Designing a minibinder against a Eubacteriales transcriptional repressor

The target, a transcriptional repressor from Eubacteriales: MNRTTMSVPSAASPKANSDRSKPVLPGKYSRQRELVYRAVMESSEHPTAEAVYQKVRCDCPDISLGTVYRNLGRLAECGAIRKIGVPEGSDHFDGTLREHYHLFCTSCGCVCDVDLPELEGLQQVVEQRTGFAVTGHDLILRGLCEDCRKKSEKENAQ

The starting binder, 63 residues long: QSRDEREFDALQRELERRLKKAKKDPKALRRFIRALKEYARTVKNEEFKKYAYAMIKLAKRYQ

The site spans two helical stretches of the target, one bearing E50, Y53 and Q54 and the other L65, G66, T67, Y69 and R70. Loops supply T48, S64, V86, G89, S90 and D91. The binder meets this surface with its first and third helices. All structures and outcomes here come from computation, and none has been measured in the laboratory. Each mutant is made from, and compared with, the working design, meaning the best design up to that point.

1. Binder Y51, in helix 3, rests against target L65, G66 and Y69. What does Y51→E do?

Result: The mutation is predicted to be damaging. The mutant cannot be placed reliably on the target, so its contacts are unknown. A charged glutamate is probably a poor substitute for an aromatic ring on this largely nonpolar patch.

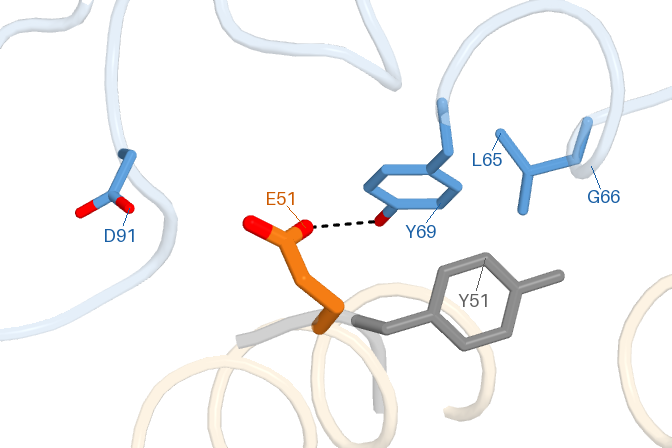
Binder Y51→E beside target L65, G66, Y69 and D91, with the old side chain in gray, the new one in orange and target residues in blue. Each close-up shows one of several predicted models, with close polar atoms joined by dashes; the discussion ignores those that don't recur across predictions.

2. Further along helix 3, binder L58 lies against target Y53 and L65. How does L58→Y fare?

Result: It scores below the working design, and its position on the target is uncertain. Tyrosine may be too long and rigid for the space that leucine fills.

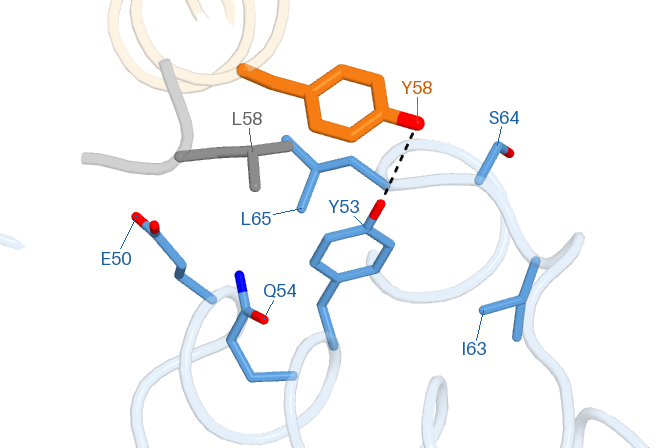
Binder L58→Y among target E50, Y53, Q54 and L65.

3. What if the same leucine, with its contacts to target Y53 and L65, undergoes L58→H?

Result: Histidine is predicted to be tolerated, but with no gain, so leucine stays. No dependable binding geometry emerges, though the smaller ring may be easier to accommodate than that of tyrosine.

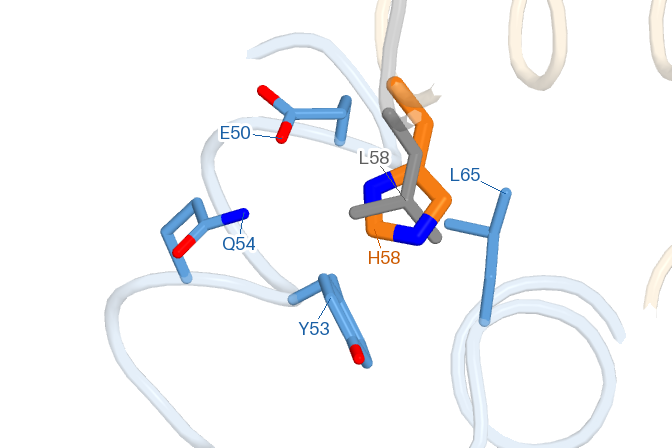
Binder L58→H with target E50, Y53, Q54 and L65.

4. Binder A54, in helix 3, only grazes target E50, L65 and S90. What follows from A54→H?

Result: This mutant scores below the working design and has no well-defined placement. One possible reading is that alanine sits too close to the target to leave room for a ring.

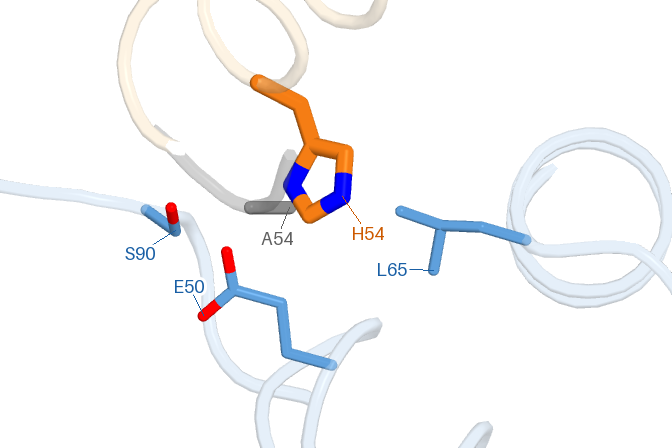
Binder A54→H facing target E50, L65 and S90.

5. In helix 1, binder E16 hydrogen-bonds to target S64 and the backbone of G66. What is the effect of E16→F?

Result: The mutant scores about level with the working design and is not kept. Its contacts cannot be assigned, but since a phenylalanine side chain cannot make those hydrogen bonds, they may be worth little from this position.

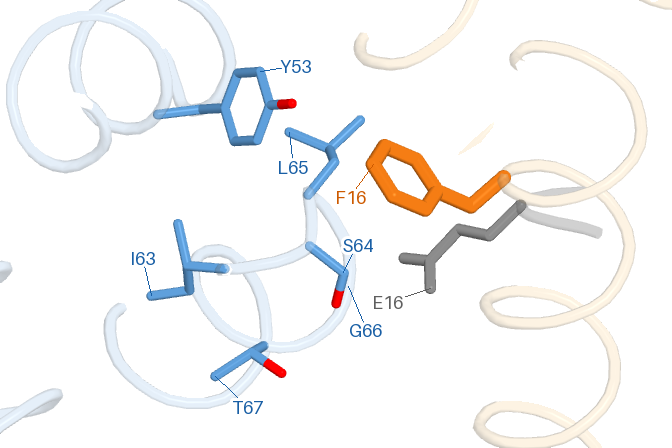
Binder E16→F near target I63, S64, L65, G66 and T67.

6. Binder F8, also in helix 1, leans on target Y69. How does F8→V compare?

Result: Valine is predicted to be tolerated, and the working design keeps F8. The complex is too uncertain to show why, although a smaller hydrophobic side chain may suffice at this stage.

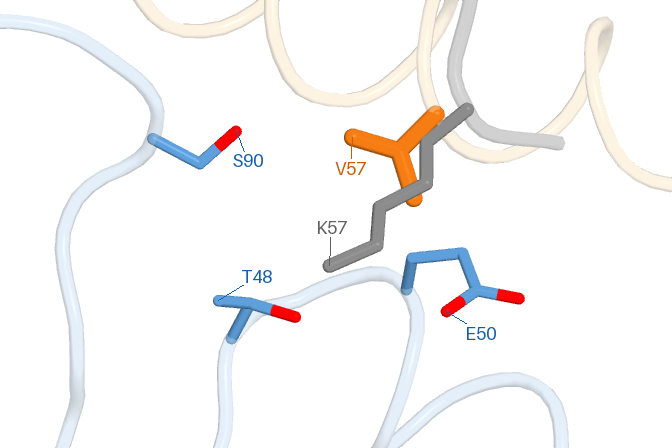
Binder F8→V next to target Y69.

7. Binder K57, in helix 3, lies alongside target E50. What happens with K57→V?

Result: There is little change either way, so lysine remains. With no trustworthy arrangement to inspect, the cautious inference is that a positive charge here adds little, despite the neighboring glutamate.

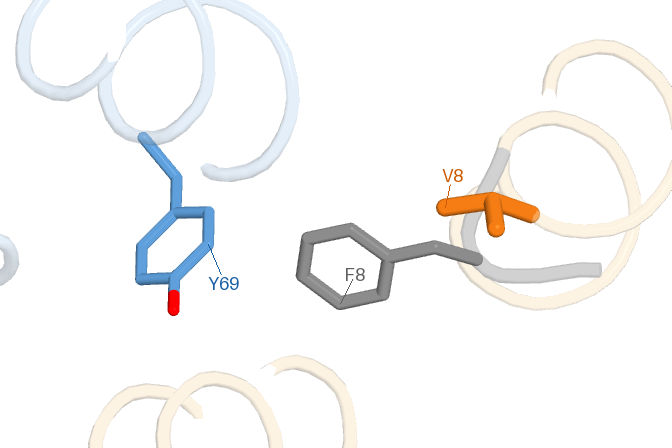
Binder K57→V with target T48, E50 and S90.

8. Binder E16 hydrogen-bonds to target S64 and G66, while binder K50, in helix 3, forms a salt bridge with target D91. What does E16→I + K50→E do?

Result: The pair is predicted to be damaging, and the binder's placement is unresolved. Reversing the charge opposite target D91 could cause repulsion, but neither mutation is tested alone.

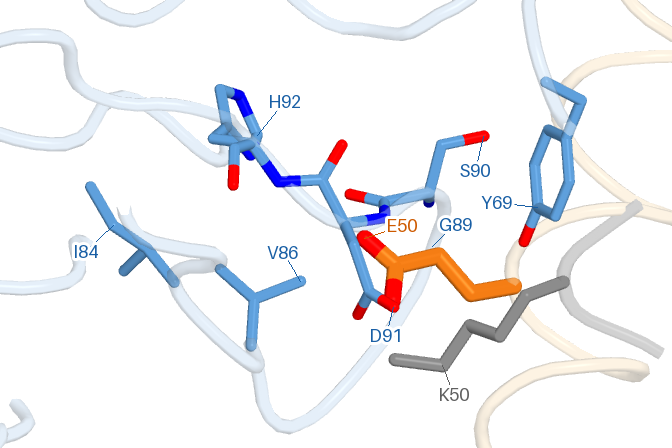
Binder K50→E, with the mutant laid onto the earlier design's pose, near target V86, G89, S90 and D91.

9. Binder Q12, in helix 1, makes only glancing contact with target G66, Y69 and R70. How does Q12→D fare?

Result: It scores far above the working design and takes its place. D12 sits against target G66 and hydrogen-bonds to S64 and the G66 backbone, while binder E16 gives up its bonds to both. Binder F8 gains contact with target G66, and binder L58 with target E50. Backbone NH groups at the start of a helix often lack partners, so a short carboxylate probably suits this spot and may help seat both binder helices.

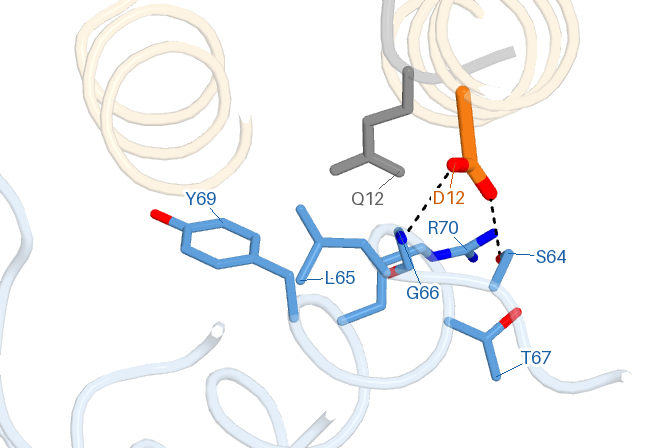
Binder Q12→D beside target S64, G66, T67, Y69 and R70.

10. Binder D12 now bonds to target S64 and G66, and binder Y51 covers target L65, G66 and Y69. What comes of D12→E + Y51→F?

Result: The combination is predicted to be damaging and is dropped. F51 keeps the tyrosine's contacts. E12 still touches target G66, bonds to S64 and adds a salt bridge with R70, but loses the G66 backbone bond. Binder E16 regains its bond to target S64, and binder F8 loses contact with target G66. The longer acid may fit the helix start less well, although the two mutations are not separated.

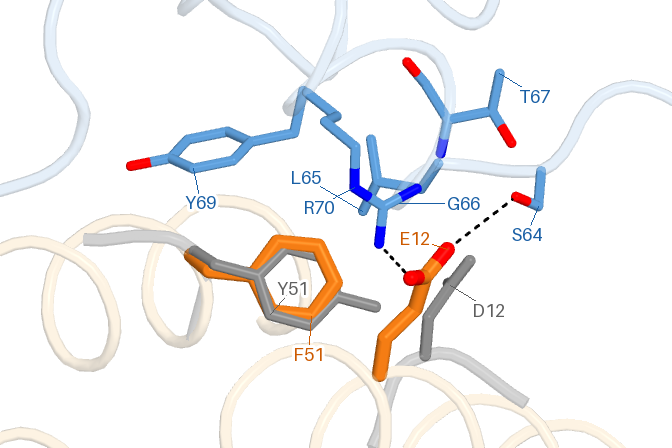
Binder D12→E + Y51→F with target S64, L65, G66, Y69 and R70.

11. Binder Y51 contacts target L65, G66 and Y69, and binder M55, one turn along helix 3, also touches L65. What does Y51→F + M55→F do?

Result: This pair is predicted to be advantageous, and both mutations join D12 in the working design. Each phenylalanine touches the same target residues as its predecessor, so the contacts do not explain the gain. Two nonpolar rings may cover target L65 more snugly, but neither can be credited individually.

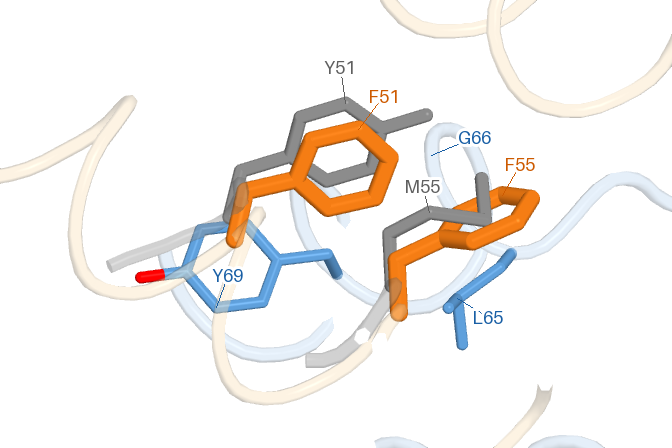
Binder Y51→F + M55→F against target L65, G66 and Y69.

12. Binder A22, in helix 1, has no consistent contact with the target. What is the effect of A22→V?

Result: The mutation is predicted to be tolerated and is not carried forward. Valine likewise makes no lasting contact, which probably explains why so little changes.

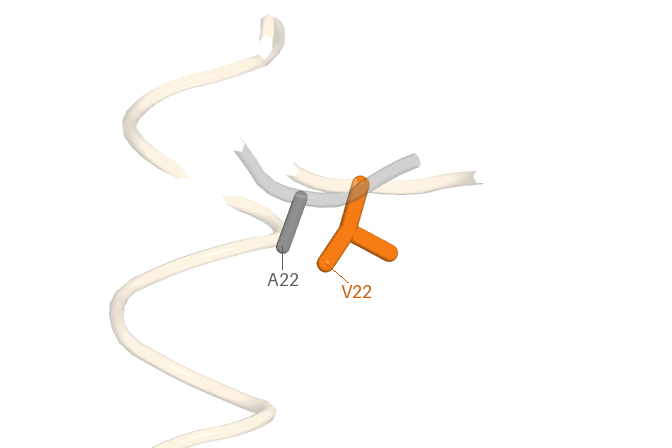
Binder A22→V, with no target residue close enough to be drawn.

13. Binder A54 brushes target A49, E50, L65 and S90, while binder L58 presses on target E50, Y53 and L65. How does A54→S + L58→F compare?

Result: The mutant scores far below the working design. S54 makes the same light contacts plus one with target Y69, but F58 retains only target Y53. Binder K57 loses contact with target T48, and binder R61 loses both its packing and its salt bridge with target E50. Added bulk at one or both positions may lever this end of helix 3 away.

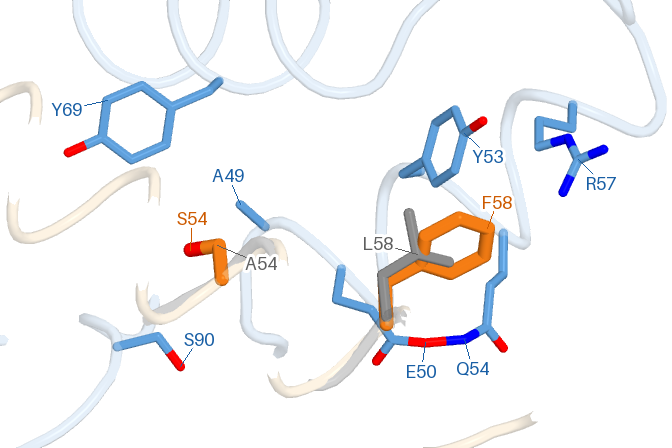
Binder A54→S + L58→F among target A49, E50, Y53, Q54, Y69 and S90.

14. Near the start of helix 1, binder E5 just reaches target R70. What happens with E5→Q?

Result: The outcome is essentially unchanged, and E5 stays. Glutamine skims target R70 and R74, suggesting that this position is too peripheral for its charge to matter much.

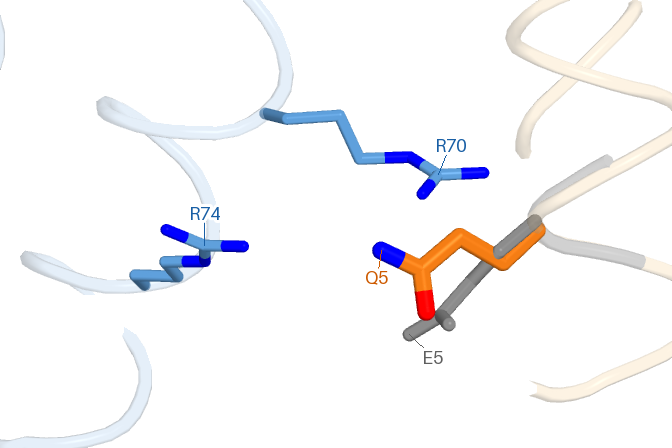
Binder E5→Q near target R70 and R74.

15. Binder F8 lies across target G66, Y69 and R70, and binder L58 meets target E50, Y53 and L65. What follows from F8→K + L58→F?

Result: Together they are predicted to be severely damaging, and no reliable complex is obtained. Lysine would bring a positive charge near target R70, and phenylalanine may be too bulky at binder position 58. Either or both could be responsible.

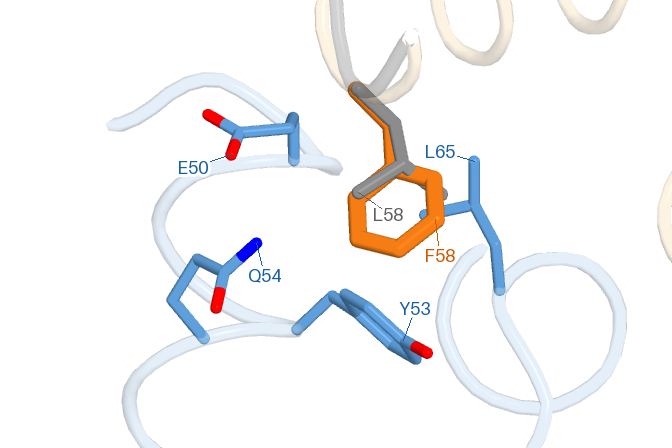
Binder L58→F, with the mutant laid onto the earlier design's pose, beside target E50, Y53, Q54 and L65.

16. Binder K50 lies against target D91, forms a salt bridge with it and hydrogen-bonds to the backbone of V86 and G89. Binder F51 covers target L65, G66 and Y69. What does K50→A + F51→R do?

Result: It scores far below the working design, with no clear docking position. Alanine cannot make lysine's polar bonds to the loop, and arginine would put a charge on a nonpolar patch. Both are plausible causes, and their shares are unknown.

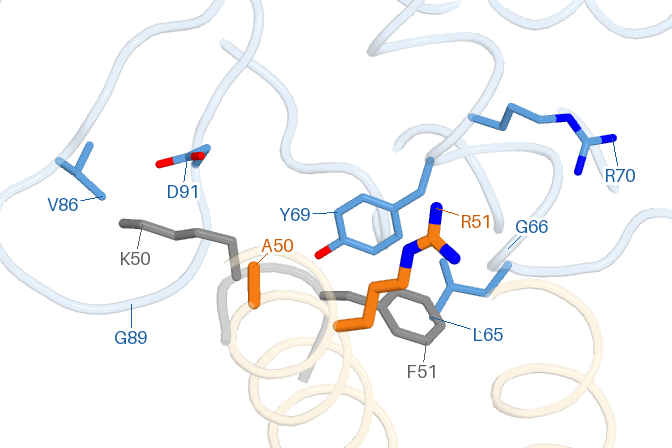
Binder K50→A + F51→R with target L65, G66, Y69, V86, G89 and D91.

17. Binder D12 touches target G66 and hydrogen-bonds to its backbone and to S64. How does D12→V fare?

Result: This single mutation is predicted to be highly damaging. Valine still touches target G66 but makes neither hydrogen bond. Binder F8 also loses target G66, and binder L58 loses target E50, the two contacts that arrived with aspartate. Since valine is similar in size, the carboxylate's bonds appear to be what matters.

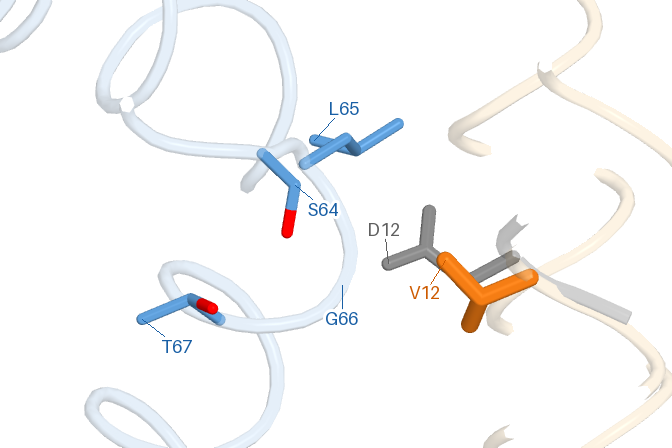
Binder D12→V beside target S64, L65, G66 and T67.

18. Binder K57 rests against target T48 and E50. What is the effect of K57→D?

Result: The mutant scores above the working design and replaces it. D57 keeps contact with target E50, leaves T48 and gains a hydrogen bond to S90. The binder shifts on the target, and its L58 no longer touches target E50. The new bond or the altered seating may outweigh the cost of bringing two acids together. Valine, which cannot make that side-chain bond, brings no gain here in the starting design.

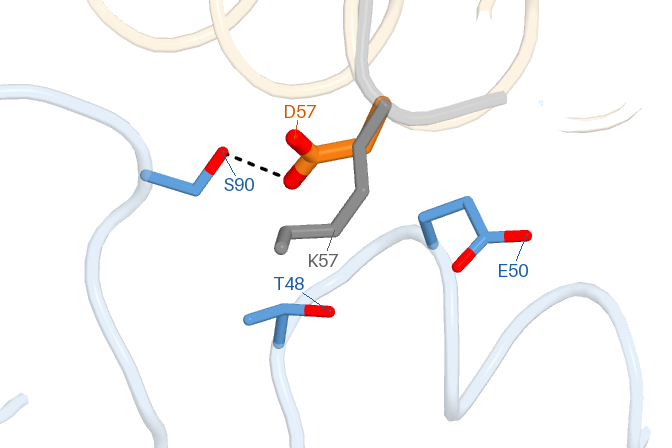
Binder K57→D with target T48, E50 and S90.

The best design overall carries Q12→D + Y51→F + M55→F + K57→D. It scores far above the starting binder, and its interface is predicted with confidence.

Its sequence: QSRDEREFDALDRELERRLKKAKKDPKALRRFIRALKEYARTVKNEEFKKFAYAFIDLAKRYQ

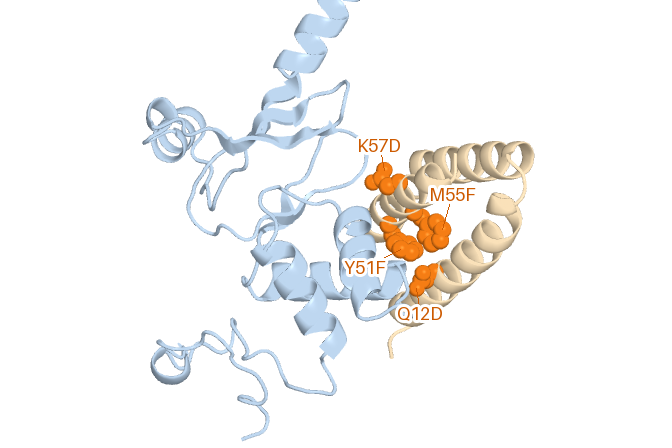
The whole final complex, with the target in pale blue, the binder in pale orange and the side chains that differ from the start as orange spheres.

What the predictions favor most clearly is aspartate at binder position 12, hydrogen-bonded to target S64 and the G66 backbone. Glutamine and valine do far worse there, and glutamate, tried only in a pair, misses the backbone bond. Beside it, the predictions favor a hydrophobic face: binder F51 over target L65, G66 and Y69, binder F55 on target L65, and binder L58 against target Y53 and L65. The evidence for F51 and F55 applies to the two together. Binder F8 extends this face to target G66, Y69 and R70, although valine is tolerated there in the starting design.

Around this center, the modelled interface is polar. Binder K50 pairs with target D91 and bonds to the V86 and G89 backbone, and aspartate is preferred to lysine at binder position 57, where it bonds to target S90. Binder E47 and R61 form salt bridges with target R70 and E50 respectively, and the binder's own Y53 lies on target G89 and S90, though none of these three is tested by mutation.

The predictions argue against a charge at binder position 51, a bulky residue at 54, tyrosine at 58 and loss of the hydrogen bonds at 12. On the weaker evidence of double mutants, they also discourage phenylalanine at 58, lysine at 8 and replacing K50. The single mutations tried at binder positions 5, 16 and 22 make little predicted difference.